Side-chain replacements in a nanobody against a Pseudomonas LuxR-type protein

The target is an HTH luxR-type domain-containing protein from Pseudomonas.

Target sequence: MYRSTTASIQPLPAQVSFQPQECKQPHAIKLTAREKEVLQWSAIGKSSWEIAQIVDCTEAGVNYHFCNIRRKFGVRSRWIAMVMALEQGLIQTP

Starting nanobody, numbered sequentially rather than by an antibody scheme: QVQLVESGGGLVQAGGSLRLSCAASGSIAHAILAGWYRQAPGKQRELVAAILLNGNIVYADSVKGRFTLSRDNAKNTVYLQMNSLKPEDTAVYYCNVRLSQAYWGQGTQVTVSS

Structure prediction before any mutation:
């Protein structure tokens, strides 16, 4: 049984994994509009409290969004998640 | 436009050290991200270490504790001190600075022999 074809097995034609083609990551991370917003403010140095004021929600709500973001990227650091989001073009720099 | 010039790469035996330098032609003090990526042949480029605008520094798990990233804003230079090098660290290392857009250096080869 497969154990997660995350496998670096990558024998593209020869591995003939029944995974989708290489053209596009089939499990691309999708961020909500609010998640992108909080990440973009964080990228320019805003704290969770400052972000909460800007987007008109509670600091706990902002932290909840970062929790979901970390989960979506599979990382424990919001800063690593932010770097990954920048790399993948999921957020824009100002 | 910002130009990045890397230096300090080379061949080193396992357990050795190298210090990479990346000199920028302009200010990097307000870069959203300044740091280093690496790419081994046939592999995807991966983050090694980066300093973020808020001052936090992130490291890939594979280099944490062995590599130290630093920045000298007066010289517009980013350094990567690489200690306890392993053959798995063999790659082309690229300086990356993100301002309004991403700028990349030409790459410097690091080869760690066993």
């Amino acid at each position: 049984m497969y154990r997660s074809t995350t496998a670096s097995i990558q024998p593209l034609p020869a591995q003939v994994s029944f995974q989708p083609q290489e053209c596009k990551q089939p499990h691309a991370i999708k961020l909500t509009a609010r998640e992108k917003e909080v990440l973009q403010w964080s990228a320019i140095g805003k704290s969770s409290w400052e972000i909460a004021q800007i987007v008109d929600c509670t600091e706990a709500g902002v932290n909840y969004h970062f929790c979901n973001i970390r989960r979506k990227f599979g990382v424990r650091s919001r800063w690593i998640a932010m770097v990954m989001a920048l790399e993948q073009g999921l957020i824009q720099t100002p | 436009q910002v130009q990045l010039v890397e230096s300090g790469g080379g061949l080193v035996q396992a357990g050795g050290s190298l210090r990479l330098s990346c000199a920028a032609s302009g200010s990097i003090a307000h870069a959203i991200l300044a740091g280093w990526y690496r790419q081994a042949p046939g592999k995807q480029r991966e983050l090694v270490a980066a300093i973020l605008l808020n001052g936090n520094i992130v490291y890939a798990d594979s280099v944490k504790g062995r590599f130290t990233l630093s920045r000298d804003n007066a010289k517009n230079t980013v350094y990567l001190q690489m200690n306890s090098l392993k053959p798995e660290d063999t790659a082309v290392y690229y300086c990356n600075v993100r301002l309004s857009q991403a700028y990349w250096g030409q790459g410097t080869q690091v080869t760690v022999s066993s």

All structures and effects described here come from computation, and none has been measured in an experiment.

Step 1 makes the replacements L52K, L53P and Y59L in CDR2, and predicted affinity decreases sharply. In the starting nanobody, Leu52 rests on the target's Trp79 and Met82, Leu53 meets its Ile44, and Tyr59 grazes its Ile80. The variant cannot be placed reliably. A charge on this nonpolar patch or a proline constraining the loop could be responsible. The starting design remains the incumbent, the best so far and the basis for the next step.

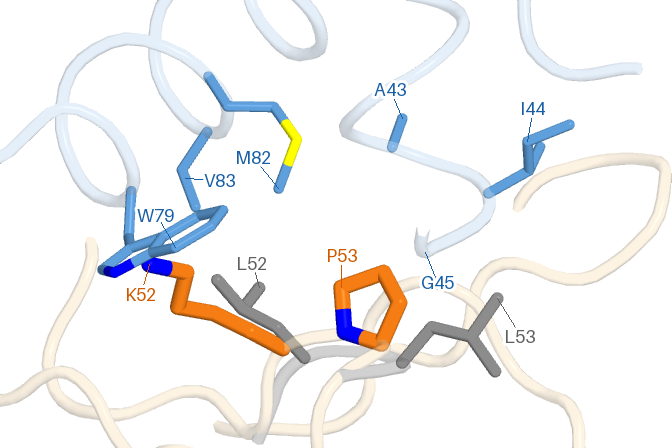
L52K and L53P overlaid on the earlier pose near Ile44, Trp79 and Met82, with old side chains gray, new ones orange and target residues blue. Each close-up shows one of several predicted models, with close polar atoms joined by dashes; the text counts only contacts that most of the models share.

Step 2 combines A29E, R98W and L99Y, leaving predicted affinity about the same. In CDR3, Trp98 keeps the arginine's contact with target Leu86 but loses target Thr93, to which Tyr99 now makes a backbone hydrogen bond. Position 29 in CDR1 has no lasting contact either way. Gain and loss may cancel, and the incumbent stays.

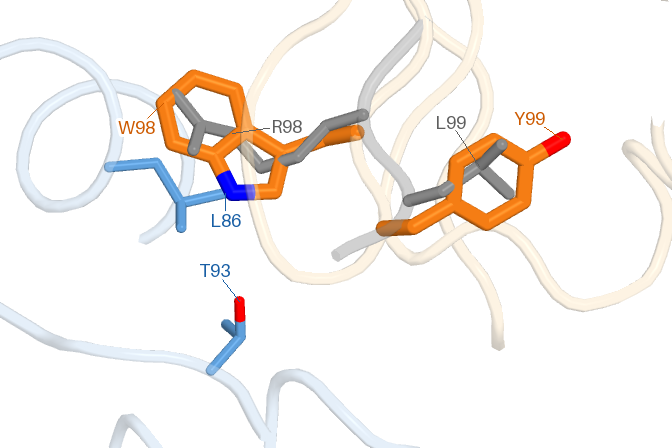
R98W and L99Y beside target Leu86 and Thr93.

Step 3 introduces N56T and Y59F in CDR2, and predicted affinity increases. Thr56 lies against target Trp79 as the asparagine did, and position 59 still only brushes target Ile80. Threonine's methyl group may suit the indole ring, but the unchanged contacts do not explain the gain. Both replacements are carried forward.

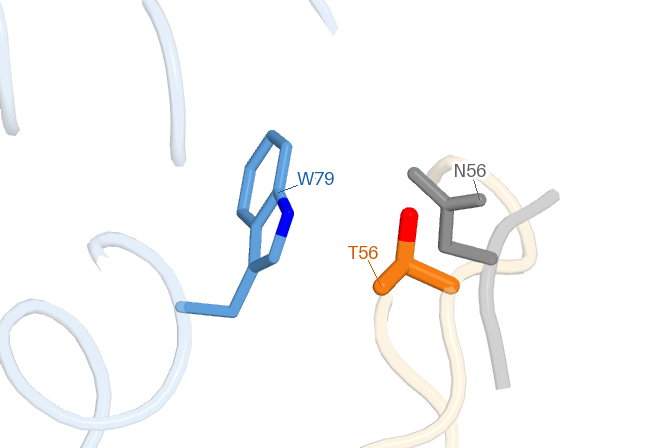
N56T beside target Trp79.

Step 4 tries I32L, L52Y and V58Y, giving a nanobody far less likely to bind, by the model. The incumbent sets Ile32 of CDR1 against the target's Leu86 and Thr93, while Leu52 and Val58 both meet its Trp79. No dependable pose emerges for the variant, which is dropped. Two tyrosines may crowd that tryptophan.

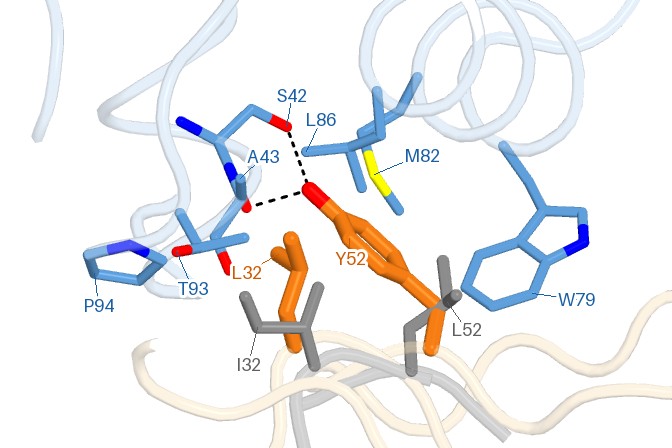
L52Y and I32L with target Trp79, Met82, Leu86 and Thr93.

With L33I, L52V and L53Q in step 5, predicted affinity decreases. Ile33 reaches the target's Leu86 as well as its Val83, and Val52 keeps the leucine's partners. Gln53, however, only skims target Ala43 and Ile44, where leucine sat firmly on Ile44. Weakening that nonpolar contact may outweigh the additions, and the incumbent holds.

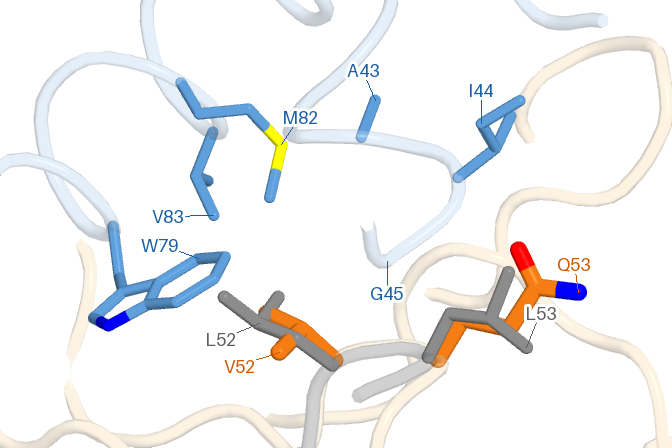
L52V and L53Q with target Ala43, Ile44, Trp79 and Met82.

Step 6 applies T56N, F59Y and L99Y, and predicted affinity is essentially unchanged. Asn56 still meets target Trp79, Tyr59 has no stable contact, and Tyr99 gains a backbone hydrogen bond to target Thr93. That bond might offset the undoing of step 3. Nothing is kept.

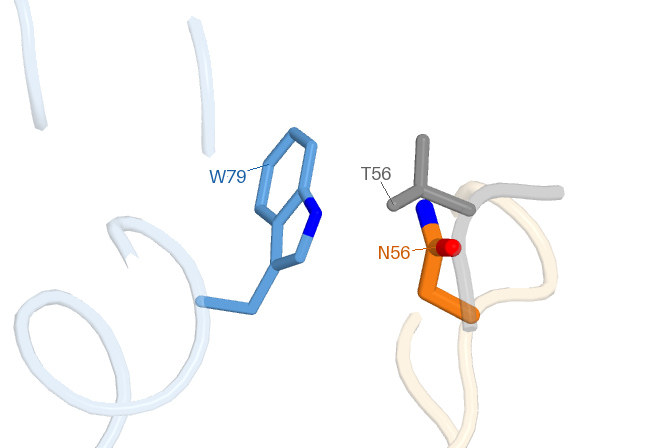
T56N beside target Trp79.

Step 7 brings I32V, L52F and R98W, and the model finds the nanobody more likely to bind. In a shifted pose, Phe52 covers the target's Val83 in addition to its Trp79 and Met82, plausibly because a broad ring fills this nonpolar surface better than leucine. Val32 trades target Leu86 for Ala43 while keeping Thr93, and Trp98 takes over the arginine's contact with target Leu86. This step alone cannot divide the credit, and all three replacements enter the incumbent.

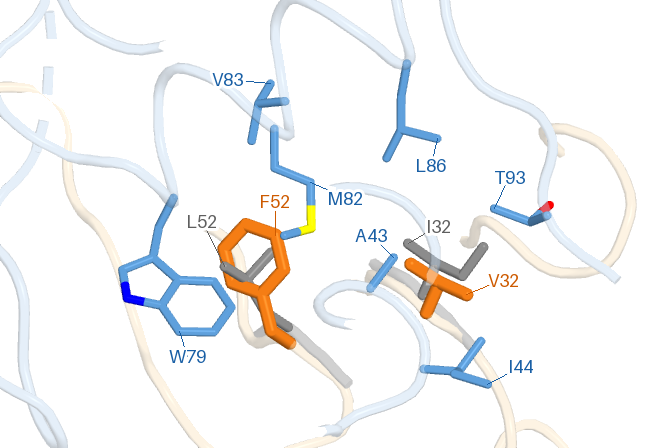
I32V and L52F near target Ala43, Trp79, Met82 and Val83, with the old binder overlaid on the new pose.

In step 8, L53T and F59Y decrease predicted affinity. Thr53 keeps the target's Ile44, adds its Gly45 and hydrogen-bonds to the backbone of its Ala43, while position 59 stays out of contact. As the pose shifts, Ser100 gains a backbone hydrogen bond to target Thr93, but Leu33 leaves target Val83. New hydrogen bonds may not repay lost nonpolar packing, and the variant is set aside.

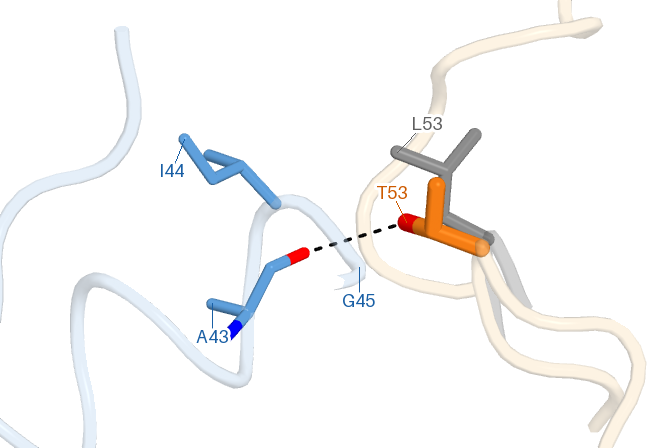
L53T with target Ala43, Ile44 and Gly45.

Step 9 makes Q101R alone, with no appreciable change in predicted affinity. Either side chain at this CDR3 position only grazes target Thr93, so the new charge seems to find no partner. Gln101 stays.

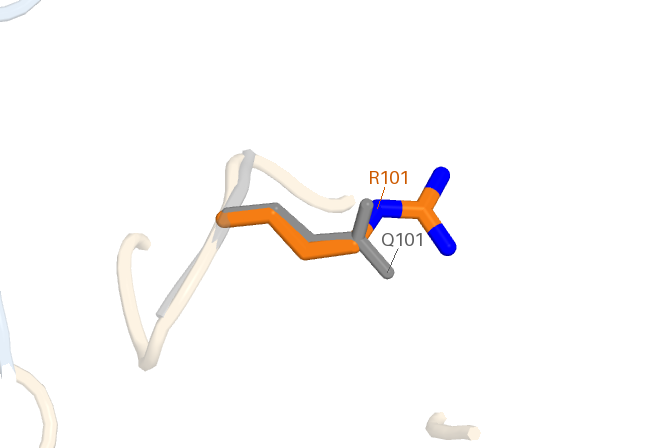
Q101R, with the old binder overlaid on the new pose and no target residue close enough to draw.

Step 10 pairs L53E with I57V, and predicted affinity decreases steeply. Glu53 loses the leucine's hold on target Ile44 and finds nothing in exchange, while position 57 is out of contact before and after. A carboxylate facing a nonpolar side chain is the likelier cause. The incumbent stands.

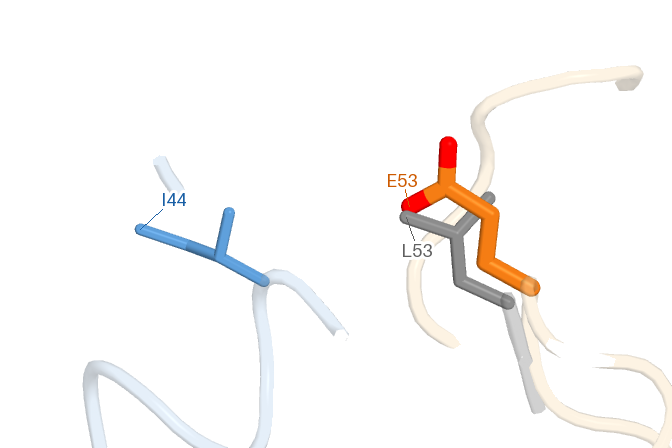
L53E near target Ile44, with the old binder overlaid on the new pose.

After F52L and T56N in step 11, the nanobody is much less likely to bind, by the model. Asn56 retains target Trp79, and Leu52 retains target Trp79 and Met82. The target's Val83, though, loses contact with both position 52 and the nanobody's framework residue Leu47, which may account for the decline. Neither replacement is kept.

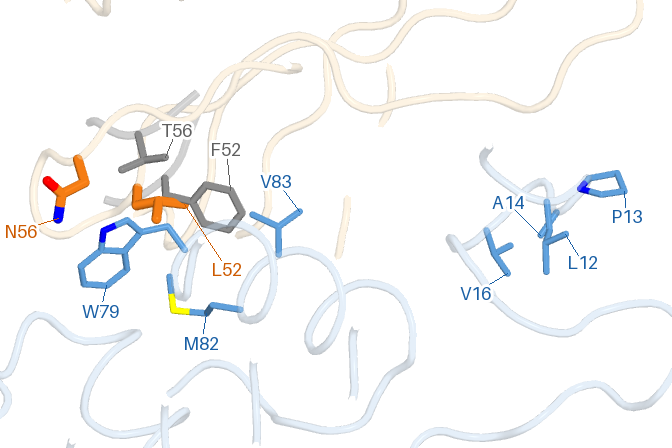
F52L and T56N with target Trp79, Met82 and Val83.

Step 12 tests I57L and S100T, and predicted affinity decreases. Position 57 remains without a steady partner. Thr100 makes a backbone hydrogen bond to target Thr93, where serine only brushed that residue and the neighbouring Pro94. The contacts do not explain the loss, and the incumbent is retained.

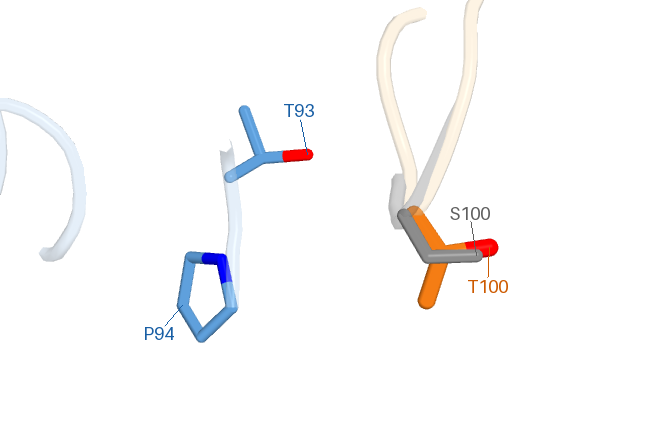
S100T beside target Thr93 and Pro94.

Step 13 makes F52L by itself, and predicted affinity decreases greatly. As in step 11, the pose shifts and target Val83 parts from nanobody positions 52 and 47. This isolates the value of Phe52 in the incumbent, where it stays. Leucine is also nonpolar, so the ring's reach and shape probably make the difference.

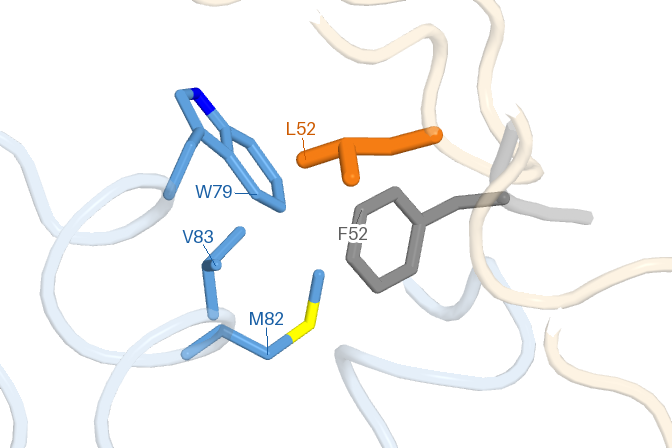
F52L with target Trp79, Met82 and Val83.

Step 14 combines F52A and V58Y, and binding becomes far less likely, by the model. Phe52 had spanned the target's Trp79, Met82 and Val83, with Val58 on its Trp79 and Ile80. The variant has no trustworthy pose and is discarded. Losing the ring could suffice, though Tyr58 also featured in the decline at step 4.

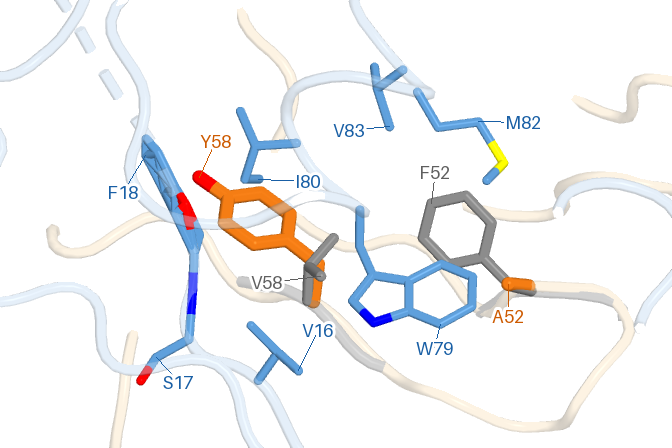
V58Y and F52A overlaid on the earlier pose near target Trp79, Ile80, Met82 and Val83.

Step 15 introduces L33Y in CDR1, and predicted affinity increases. Tyr33 lies on target Val83 and Leu86, as leucine did, but its ring may cover that helix face more fully. The pose also adjusts: Trp98 reaches target Glu87 and framework Tyr94 meets target Leu12, while Leu47 leaves target Val83. Tyr33 joins the incumbent.

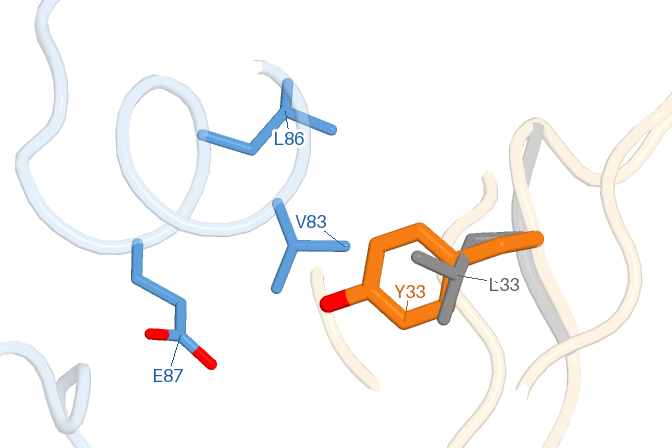
L33Y near target Val83, Leu86 and Glu87, with the old binder overlaid on the new pose.

With W98F in step 16, predicted affinity decreases. Phe98 still touches the target's Leu86 but no longer its Glu87. Phenylalanine is shorter than tryptophan or arginine and lacks their NH groups, which may matter beside an acidic residue. The incumbent is unchanged.

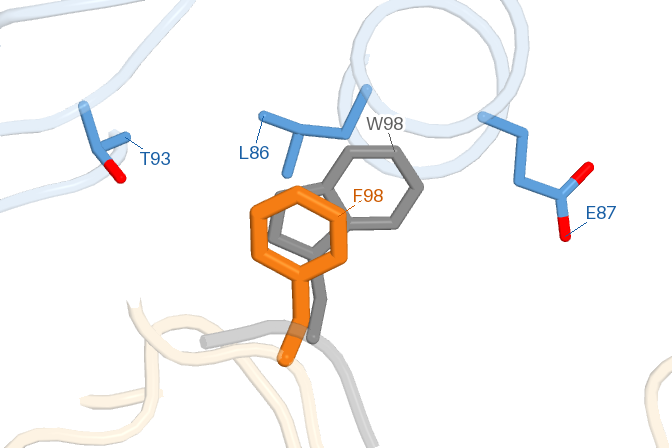
W98F with target Leu86, Glu87 and Thr93.

Step 17 applies N54P, G55D and W98R, making the nanobody more likely to bind, by the model. Position 54 moves from the target's Trp79 to its Gly45, Asp55 has no stable contact, and Arg98 keeps target Leu86 but not Glu87. Framework Tyr37 loses its hydrogen bond to target Glu87, and Tyr94 leaves target Leu12. These contacts hardly explain a gain, though proline may steady CDR2 in a useful shape. All three replacements are carried forward.

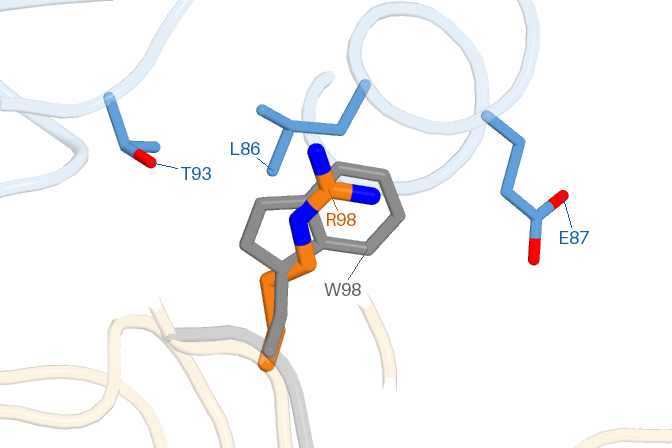
W98R with target Leu86, Glu87 and Thr93.

Step 18 tries V32I, F52I and L53S, and predicted affinity decreases sharply. The incumbent has Val32 on the target's Ala43 and Thr93, Phe52 on the patch around its Met82, and Leu53 on its Ile44. The variant cannot be positioned with confidence, perhaps because two nonpolar CDR2 contacts weaken together. It is dropped.

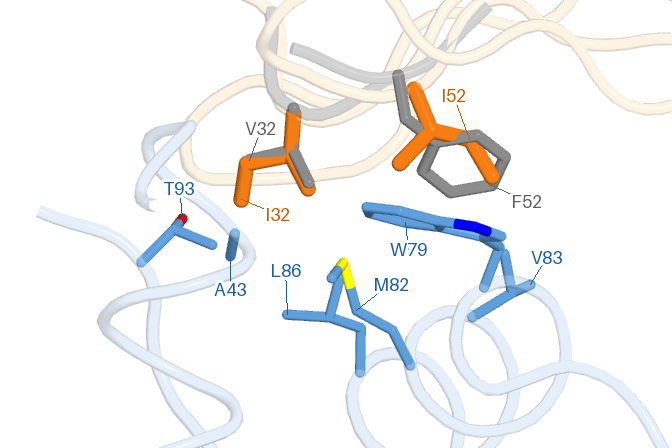
F52I and V32I overlaid on the earlier pose near target Ala43, Trp79, Met82, Val83 and Thr93.

Step 19 makes A29E, F52L and L99E, with a large decrease in predicted affinity. Beforehand, Ala29 has no steady partner, Phe52 reaches target Val83, and Leu99 makes a backbone hydrogen bond to target Thr93. No reliable pose remains afterwards. F52L was already costly alone, so the part played by the glutamates is unclear. The incumbent stays.

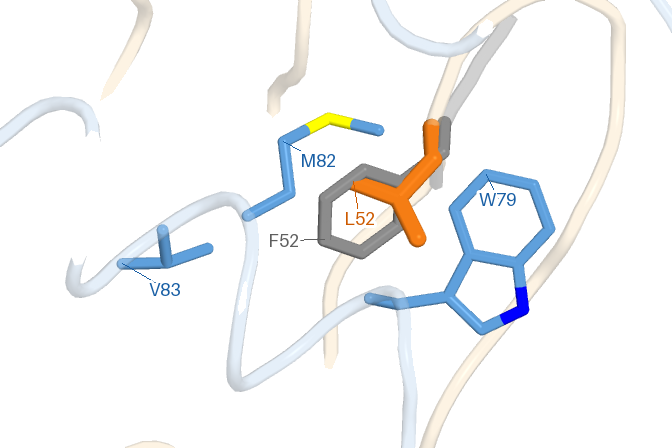
F52L overlaid on the earlier pose near target Trp79, Met82 and Val83.

The best design overall comes from step 17 and carries I32V, L33Y, L52F, N54P, G55D, N56T and Y59F. Its interface is modelled with confidence, and its predicted affinity is far above that of the starting nanobody.

Final sequence: QVQLVESGGGLVQAGGSLRLSCAASGSIAHAVYAGWYRQAPGKQRELVAAIFLPDTIVFADSVKGRFTLSRDNAKNTVYLQMNSLKPEDTAVYYCNVRLSQAYWGQGTQVTVSS

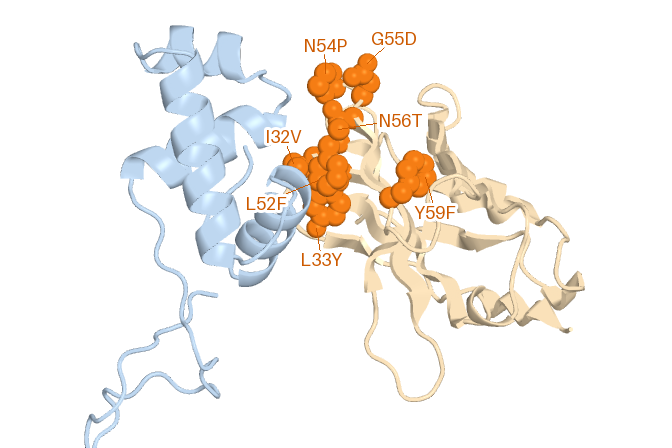
The final complex, with the target pale blue, the nanobody pale orange and side chains that differ from the start as orange spheres.

Against this target, the predictions favor aromatic cover of the helix bearing Trp79, Met82, Val83 and Leu86. The nanobody's Phe52 and Tyr33 have the clearest support, each outperforming leucine in a single replacement. Around them, the favored design places Leu53 on target Ile44, Pro54 on target Gly45, compact Thr56 and Val58 on target Trp79, and Val32 on target Ala43 and Thr93. Position 98 meets target Leu86 and appears to suit arginine or tryptophan. A backbone hydrogen bond from Leu99 to target Thr93 and a salt bridge from framework Asp61 to target Arg76 complete the interface, though neither is tested alone.

The predictions disfavor smaller side chains at nanobody position 52 and phenylalanine in place of tryptophan at 98. On the evidence of combined replacements only, they also disfavor polar or charged residues at 53 and tyrosine at 58. An added hydrogen bond is no assurance of higher predicted affinity here, particularly when nonpolar packing is lost with it.